# Recognition of a Pseudomonas Tox-PL-2 protein by a minibinder

The starting design is a 92-residue minibinder that sets a four-stranded sheet and an adjoining loop against a Tox-PL-2 domain-containing protein from Pseudomonas.

Target sequence, possibly one domain of the protein: MENICNEYGQFKCVECADAVWQECEALGLAAEYLKIDTPGERGNEKPLKLNWGLYGTLTDVTLASWMKTDRIDRSVSEATLHYGVDVNGVVYDNVFPCGIARSAWENIFCSLLELNVGVVKSTGR

Starting design: MMTLELFIWRGDDDLDAFKVLDVDLEDAYDAVLEVLEEIEEEYAEDEDFEVLVAVRVIRPGEPRRRQVTVTLRGDNAEEAADEIIEKLKALQ

Co-folded model of the target and the binder:
């Protein structure tokens, strides 16, 4: 999964999630395609960002290289919208190419808008 | 029991997250106030200090992360903590 996710930079979350999903289908892996969005509010283009304080408490989690720049604005998304793929409890996206535990992924992103975590689709067993 | 994530937006800058508190609502005022006072102390010499503080509520089994926001300007930590608690109560 890491090699797949490393091909996708900032703002490529859909492409990354699609590629991971297709690999899971090809290999017969159990996976869930996940979405973070904002309920109710539309037309607000509030960025989605990483909770850097919470990230600092995690171990064994590696950020993608585009997240490690000295840029002041390291937005995950220009709108409060993001995607990732849960493979056996580990979520892969363009931010965490080596994976992150599902519960951490669900809580590590922040916006000025309220977030909702949902399942778009699931594989069979 | 609930988990509160507090994070800060300052002007056009990146998010400077961050505390996580595991508290019941009845104990939340003092815990939140302590965090807000720490933030004000960090910026005590900035005359133009003003940030948005967001408090996100995480509950097991709830996919929607309810969130409240207050302005912190220095010298208003108690007022901001009161406002946070009132807004959190309104979510129940």

The site consists largely of loops. Binder F7, W9 and L15 lie against a patch formed by target P47, K49 and C110 to L112, while binder R56, I58 and P63 to Q67 follow the stretch from target E106 to V117. All structures and effects on binding described here come from computation, not measurement.

Each round mutates the working design, the best one found up to that point.

## Round 1: A17R + R65D

Binder A17 only grazes target N51, W52 and G53. Binder R65 forms a salt bridge with target E106, hydrogen-bonds to N107, and meets L115 through both packing and a backbone hydrogen bond.

The variant scores far below the starting design and has no reliable docked pose. Aspartate would put a negative charge near target E106, a plausible cause, although the bulky new arginine may also contribute.

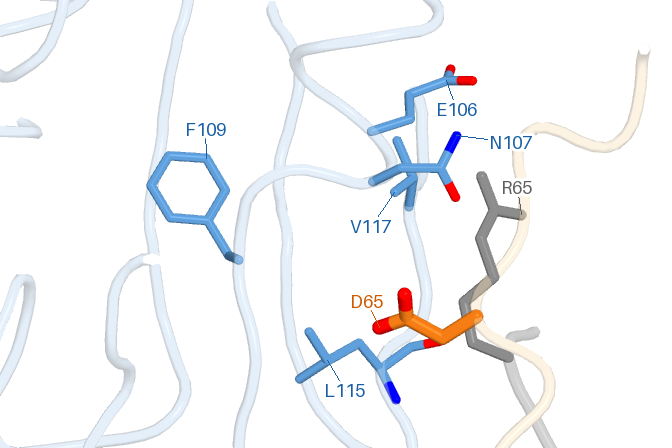
R65D near target E106, N107 and L115, with the old side chain gray, the new one orange and target residues blue. The close-ups each come from a single predicted structure, whose polar contacts are dashed; the discussion ignores those that don't recur across predictions.

## Round 2: I58Q + R66I

Binder I58 rests against target N107, and binder R66 lies along target E114 in a salt bridge.

Predicted affinity decreases sharply, and the binder can no longer be placed with confidence. Isoleucine cannot replace the charge pair, and glutamine offers a more polar packing surface. Either change could be responsible.

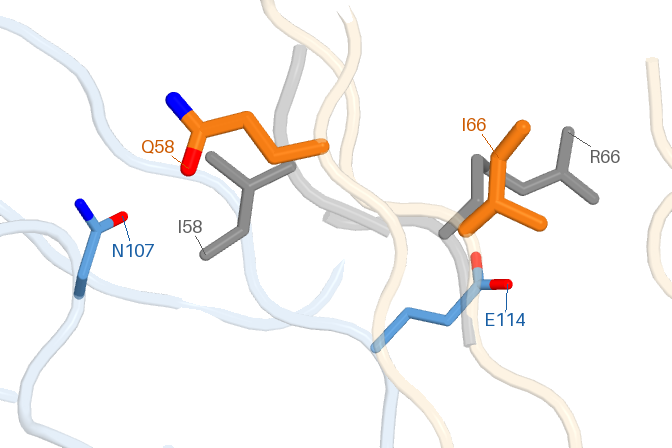
I58Q + R66I laid onto the earlier pose, beside target N107 and E114.

## Round 3: L15Q + R56F

Binder L15 touches target K49 and C110. Binder R56 donates hydrogen bonds to the target backbone at N107 and F109.

This pair badly underperforms the starting design in silico, yielding no trustworthy complex. Phenylalanine has no side-chain donor for backbone carbonyls, which may explain the loss, but its effect cannot be separated from that of removing the leucine.

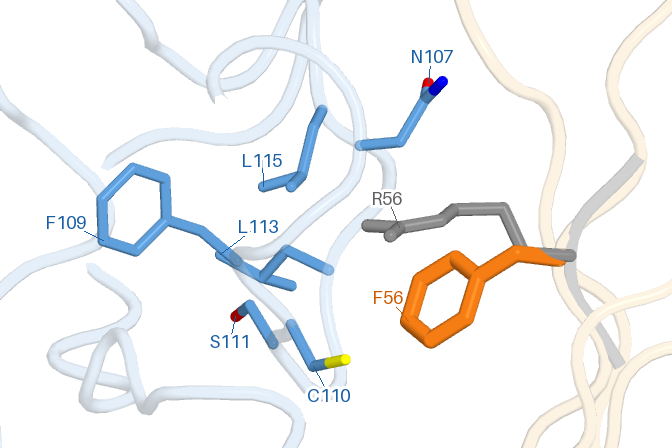
R56F superimposed on the earlier pose, with target N107, F109 and C110.

## Round 4: Q67K

Binder Q67 hydrogen-bonds to the backbone of target S111, while its own backbone bonds to target E114.

With this single mutation, predicted affinity decreases steeply and the pose becomes uncertain. A glutamine amide can both donate and accept hydrogen bonds, and the longer, charged lysine probably cannot match its fit to the target loop. The starting design remains the working design.

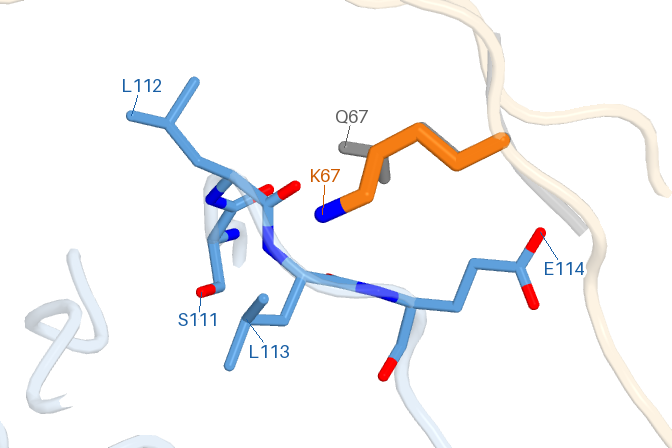
Q67K placed on the earlier pose, alongside target S111 to E114.

## Round 5: D13E + D14L

Binder D13 makes only glancing contact with target I72, and binder D14 sits near the like charge of target D73.

The variant scores far above the starting design and becomes the working design. Binder E13 now lies against target D73, while L14 packs against target K49 and C110 and bonds to D73 through its backbone. Binder F7 gains contact with target N51 and binder D12 with target P47, though binder L15 leaves target C110. Exchanging a repelled charge for nonpolar packing is a likely benefit, but the round does not isolate either mutation.

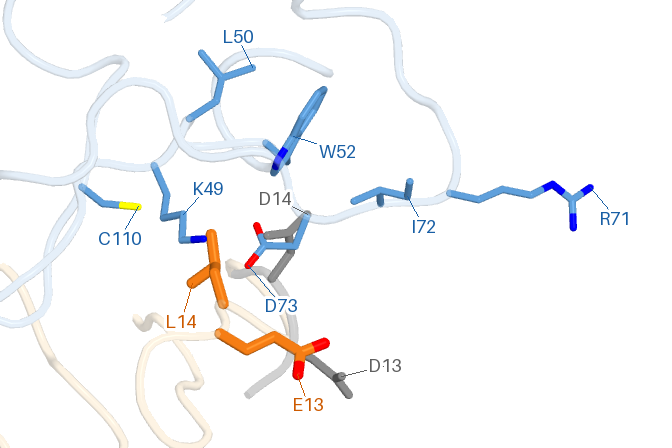
D13E + D14L among target K49, I72, D73 and C110.

## Round 6: R56E + P63I

Binder R56 bonds to the main chain of target N107 and F109, and binder P63 shares a backbone hydrogen bond with target V117.

A large decrease in predicted affinity follows, with no dependable pose. Glutamate, like phenylalanine earlier, cannot supply arginine's hydrogen-bond donors. Replacing proline may also loosen the binder loop.

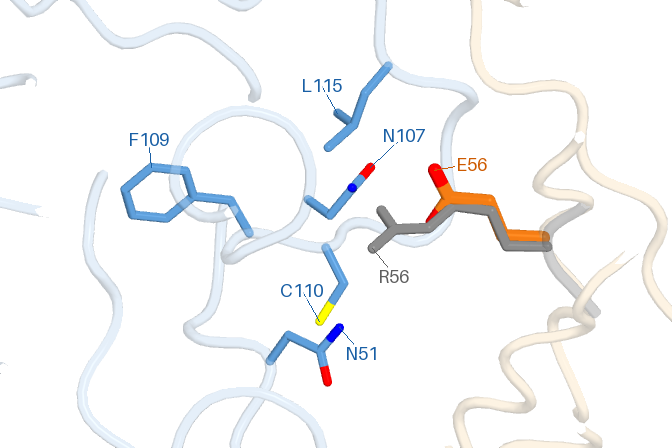
R56E overlaid on the earlier pose, near target N107, F109 and C110.

## Round 7: L14H

Binder L14 sits against target K49 and C110, with its backbone bonded to D73.

Histidine scores below leucine. It touches and hydrogen-bonds to target D73 but gives up K49 and C110. Its neighbours adjust: binder D12 moves from target P47 to K46, binder E13 trades packing against target D73 for a backbone bond to K49, and binder L15 meets K49. The new polar contacts apparently do not repay the loss of leucine's packing.

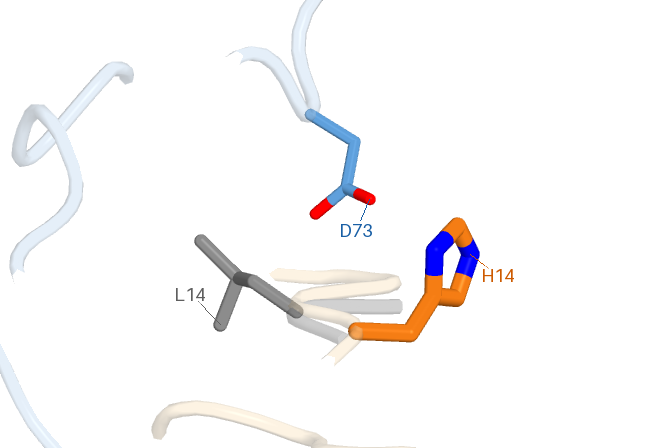
L14H beside target D73, with the old binder laid onto the new pose.

## Round 8: E5L + Q67K

Binder E5 hydrogen-bonds to target N51. Binder Q67 now engages the backbone of both target S111 and L112, and retains its bond to E114.

The double mutant falls far below the working design and finds no convincing placement. Q67K alone had a similar effect in round 4, so little can be inferred about leucine at position 5.

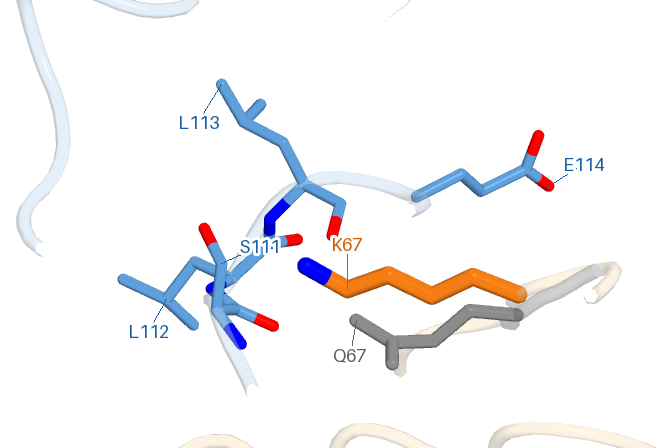
Q67K mapped onto the earlier pose, next to target S111, L112, L113 and E114.

## Round 9: L14Y

Tyrosine replaces the binder leucine that contacts target K49, C110 and D73.

In silico, the variant underperforms the working design. Y14 keeps target K49 and C110 and reaches W52, but lacks the backbone bond to D73. Elsewhere, binder L52 and Q67 gain packing against target L112 and E114, respectively. The larger ring may fit this site less comfortably despite the added contacts.

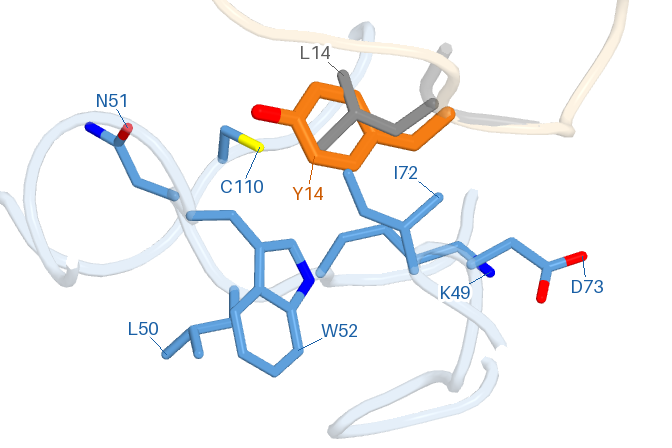
L14Y with target K49, W52, D73 and C110.

## Round 10: W9L + P63W

Binder W9 spans target K49, C110, S111 and L112, while binder P63 pairs with the backbone of target V117.

Predicted affinity decreases greatly, leaving the binding mode unresolved. Leucine probably cannot cover the surface that the broad indole ring does, though a bulky residue in place of the loop proline could also be disruptive.

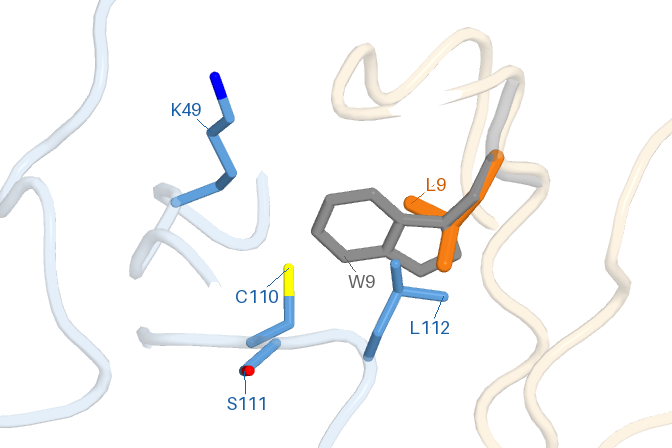
W9L laid onto the earlier pose, against target K49, C110, S111 and L112.

## Round 11: L52F

Binder L52 lies just within reach of target L112.

The mutant scores below the working design. F52 does pack against target L112, and binder Q67 gains packing against target E114. These contacts do not explain the decline.

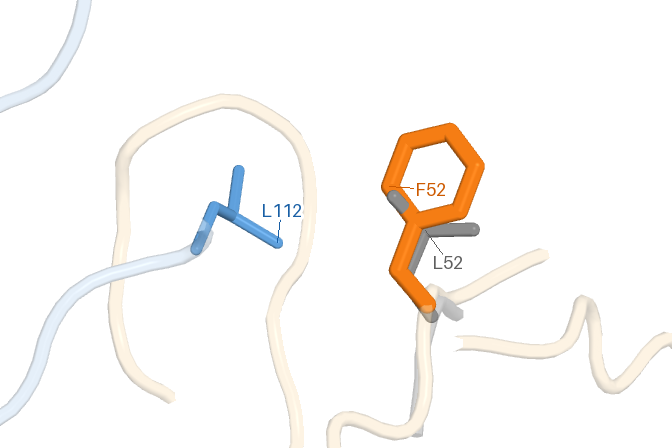
L52F next to target L112.

## Round 12: F7E

The ring of binder F7 rests on target N51 and C110.

Glutamate underperforms it in silico by a wide margin, and no well-defined complex emerges. The mutation likely both removes a packing surface and puts a charge where it is poorly solvated. The working design still carries only D13E + D14L.

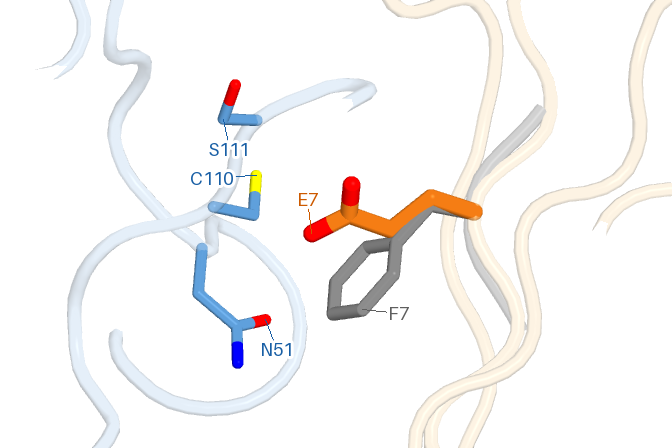
F7E superimposed on the earlier pose, near target N51, C110 and S111.

## Round 13: E5Y

Binder E5 meets the target through a hydrogen bond to N51.

Predicted affinity increases, and E5Y joins the working design. Y5 packs against target N51 and L54, while binder A17, K19 and L52 settle against target W52, G53 and L112, respectively. The binder loop loses its backbone bonds to target V117 and L115 and its contact with P39. Broader packing on the target helix that carries W52 to L54 seems to outweigh those losses.

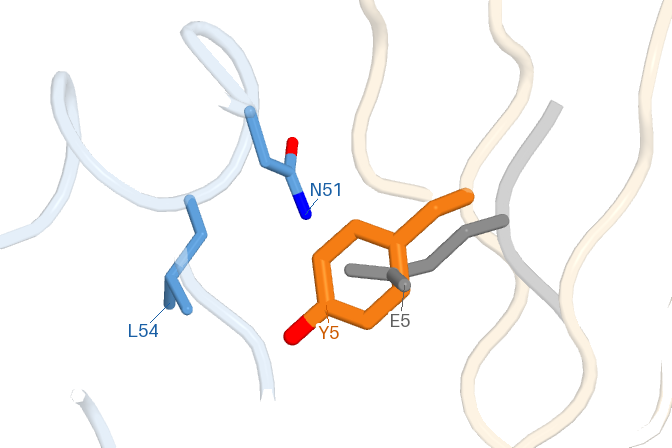
E5Y beside target N51 and L54.

## Round 14: W9Y

Binder W9 still covers target K49 and C110 to L112.

Tyrosine scores far below tryptophan, with no credible pose. Because the mutation stands alone, it suggests that aromatic character is not enough here, and that the size and shape of the indole matter.

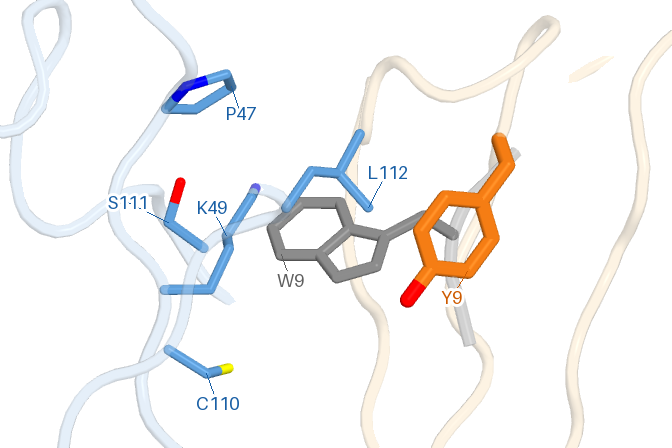
W9Y among target P47, K49, C110, S111 and L112.

## Round 15: W9F + Q67N

Binder W9 occupies the same patch. Binder Q67 now bonds to the target backbone at S111, L112 and L113, besides contacting E114.

Together the mutations decrease predicted affinity severely, and the docking is uncertain. Each keeps its chemical class but shrinks the side chain, so phenylalanine may cover too little surface, asparagine may fall short of the target loop, or both.

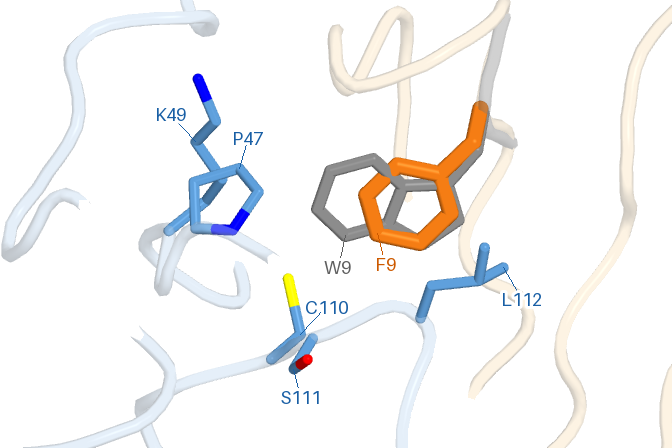
W9F overlaid on the earlier pose, with target K49 and C110 to L112.

## Round 16: W9Y + L14D

Binder W9 and L14 both lean on target K49 and C110, with W9 extending to S111 and L112 and the L14 backbone bonding to D73.

The variant scores far below the working design and cannot be positioned reliably. W9Y was sufficient for such a loss in round 14, so any added cost of restoring aspartate near target D73 is hidden.

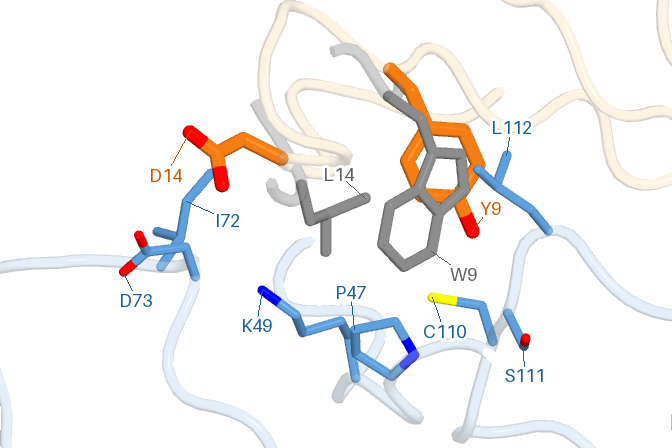
W9Y + L14D near target K49, D73, C110 and L112.

## Round 17: E13K + L14E

Binder E13 touches target D73 despite their like charges. Binder L14 contacts target K49, C110 and D73.

The pair strongly underperforms in silico. K13 lies against target P47 instead of pairing with D73, and E14 holds no consistent target contact. The binder loop regains target L115 and V117, but binder Y5, D12 and A17 lose their packing against target N51, P47 and W52, respectively. An acid at position 14 is a plausible cause, although the lysine may share the blame.

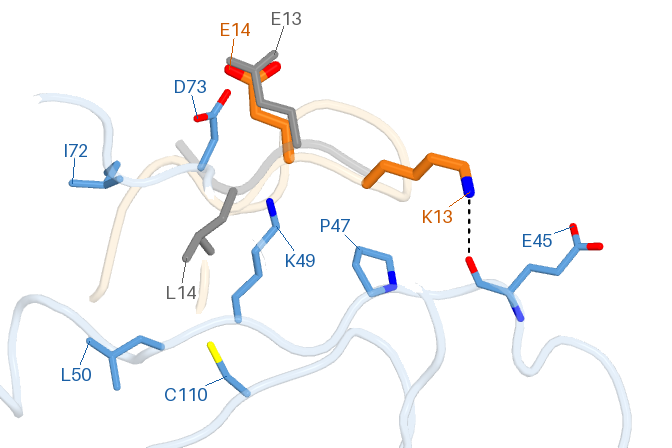
E13K + L14E with target P47, K49, D73 and C110.

## Round 18: L14Y

Tyrosine again replaces binder L14 at target K49, C110 and D73, this time with binder Y5 present.

The result scores far below the working design. Y14 touches target K49, W52, I72, D73 and C110 and hydrogen-bonds to the backbone of L50. Binder Y5, W9 and R65 also gain contacts, but binder E13 no longer packs against target D73. As in round 9, the backbone bond from position 14 to D73 is absent, suggesting that the ring fits only by displacing its own strand.

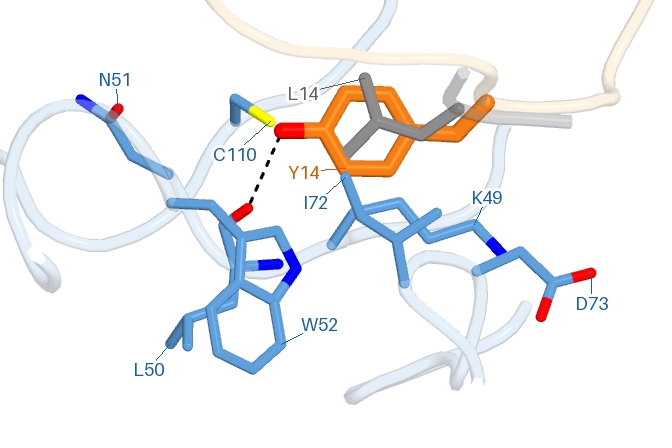
L14Y surrounded by target K49, L50, W52, I72, D73 and C110.

## The final design and what the target favors

The best design carries E5Y + D13E + D14L, and its predicted affinity is far above that of the starting design.

Final sequence: MMTLYLFIWRGDELLDAFKVLDVDLEDAYDAVLEVLEEIEEEYAEDEDFEVLVAVRVIRPGEPRRRQVTVTLRGDNAEEAADEIIEKLKALQ

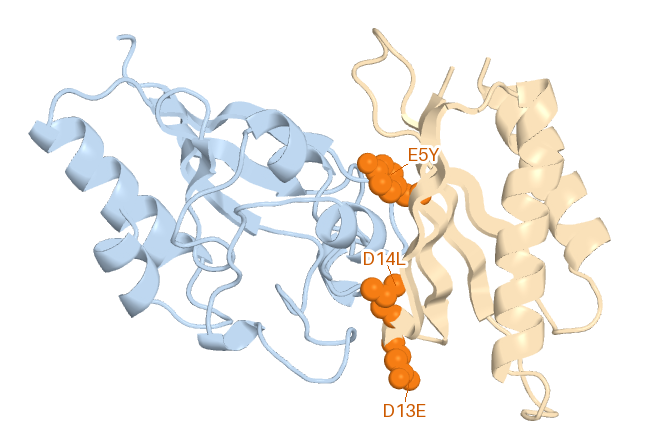
The final complex, with the target pale blue, the binder pale orange and the side chains changed by E5Y + D13E + D14L as orange spheres.

The predictions favor a nonpolar cluster around target K49, N51 and C110, made of phenylalanine at binder position 7, tryptophan at 9 and leucine at 14. Tyrosine at binder position 5 extends this surface to target L54. Single mutations support each of these choices.

Along target E106 to E114, the favored chemistry is polar. Binder Q67 and R56 hydrogen-bond to the target backbone, while binder R65 and R66 pair with target E106 and E114. The case for the arginines is less direct, since each was changed only alongside another residue.

The predictions disfavor acids at binder position 7 and probably 14, smaller side chains at 9, histidine or tyrosine at 14, phenylalanine at 52 and lysine at 67. Extra contacts alone are a poor guide: in these models, the target favors side chains whose size, shape and polarity match the patch they meet.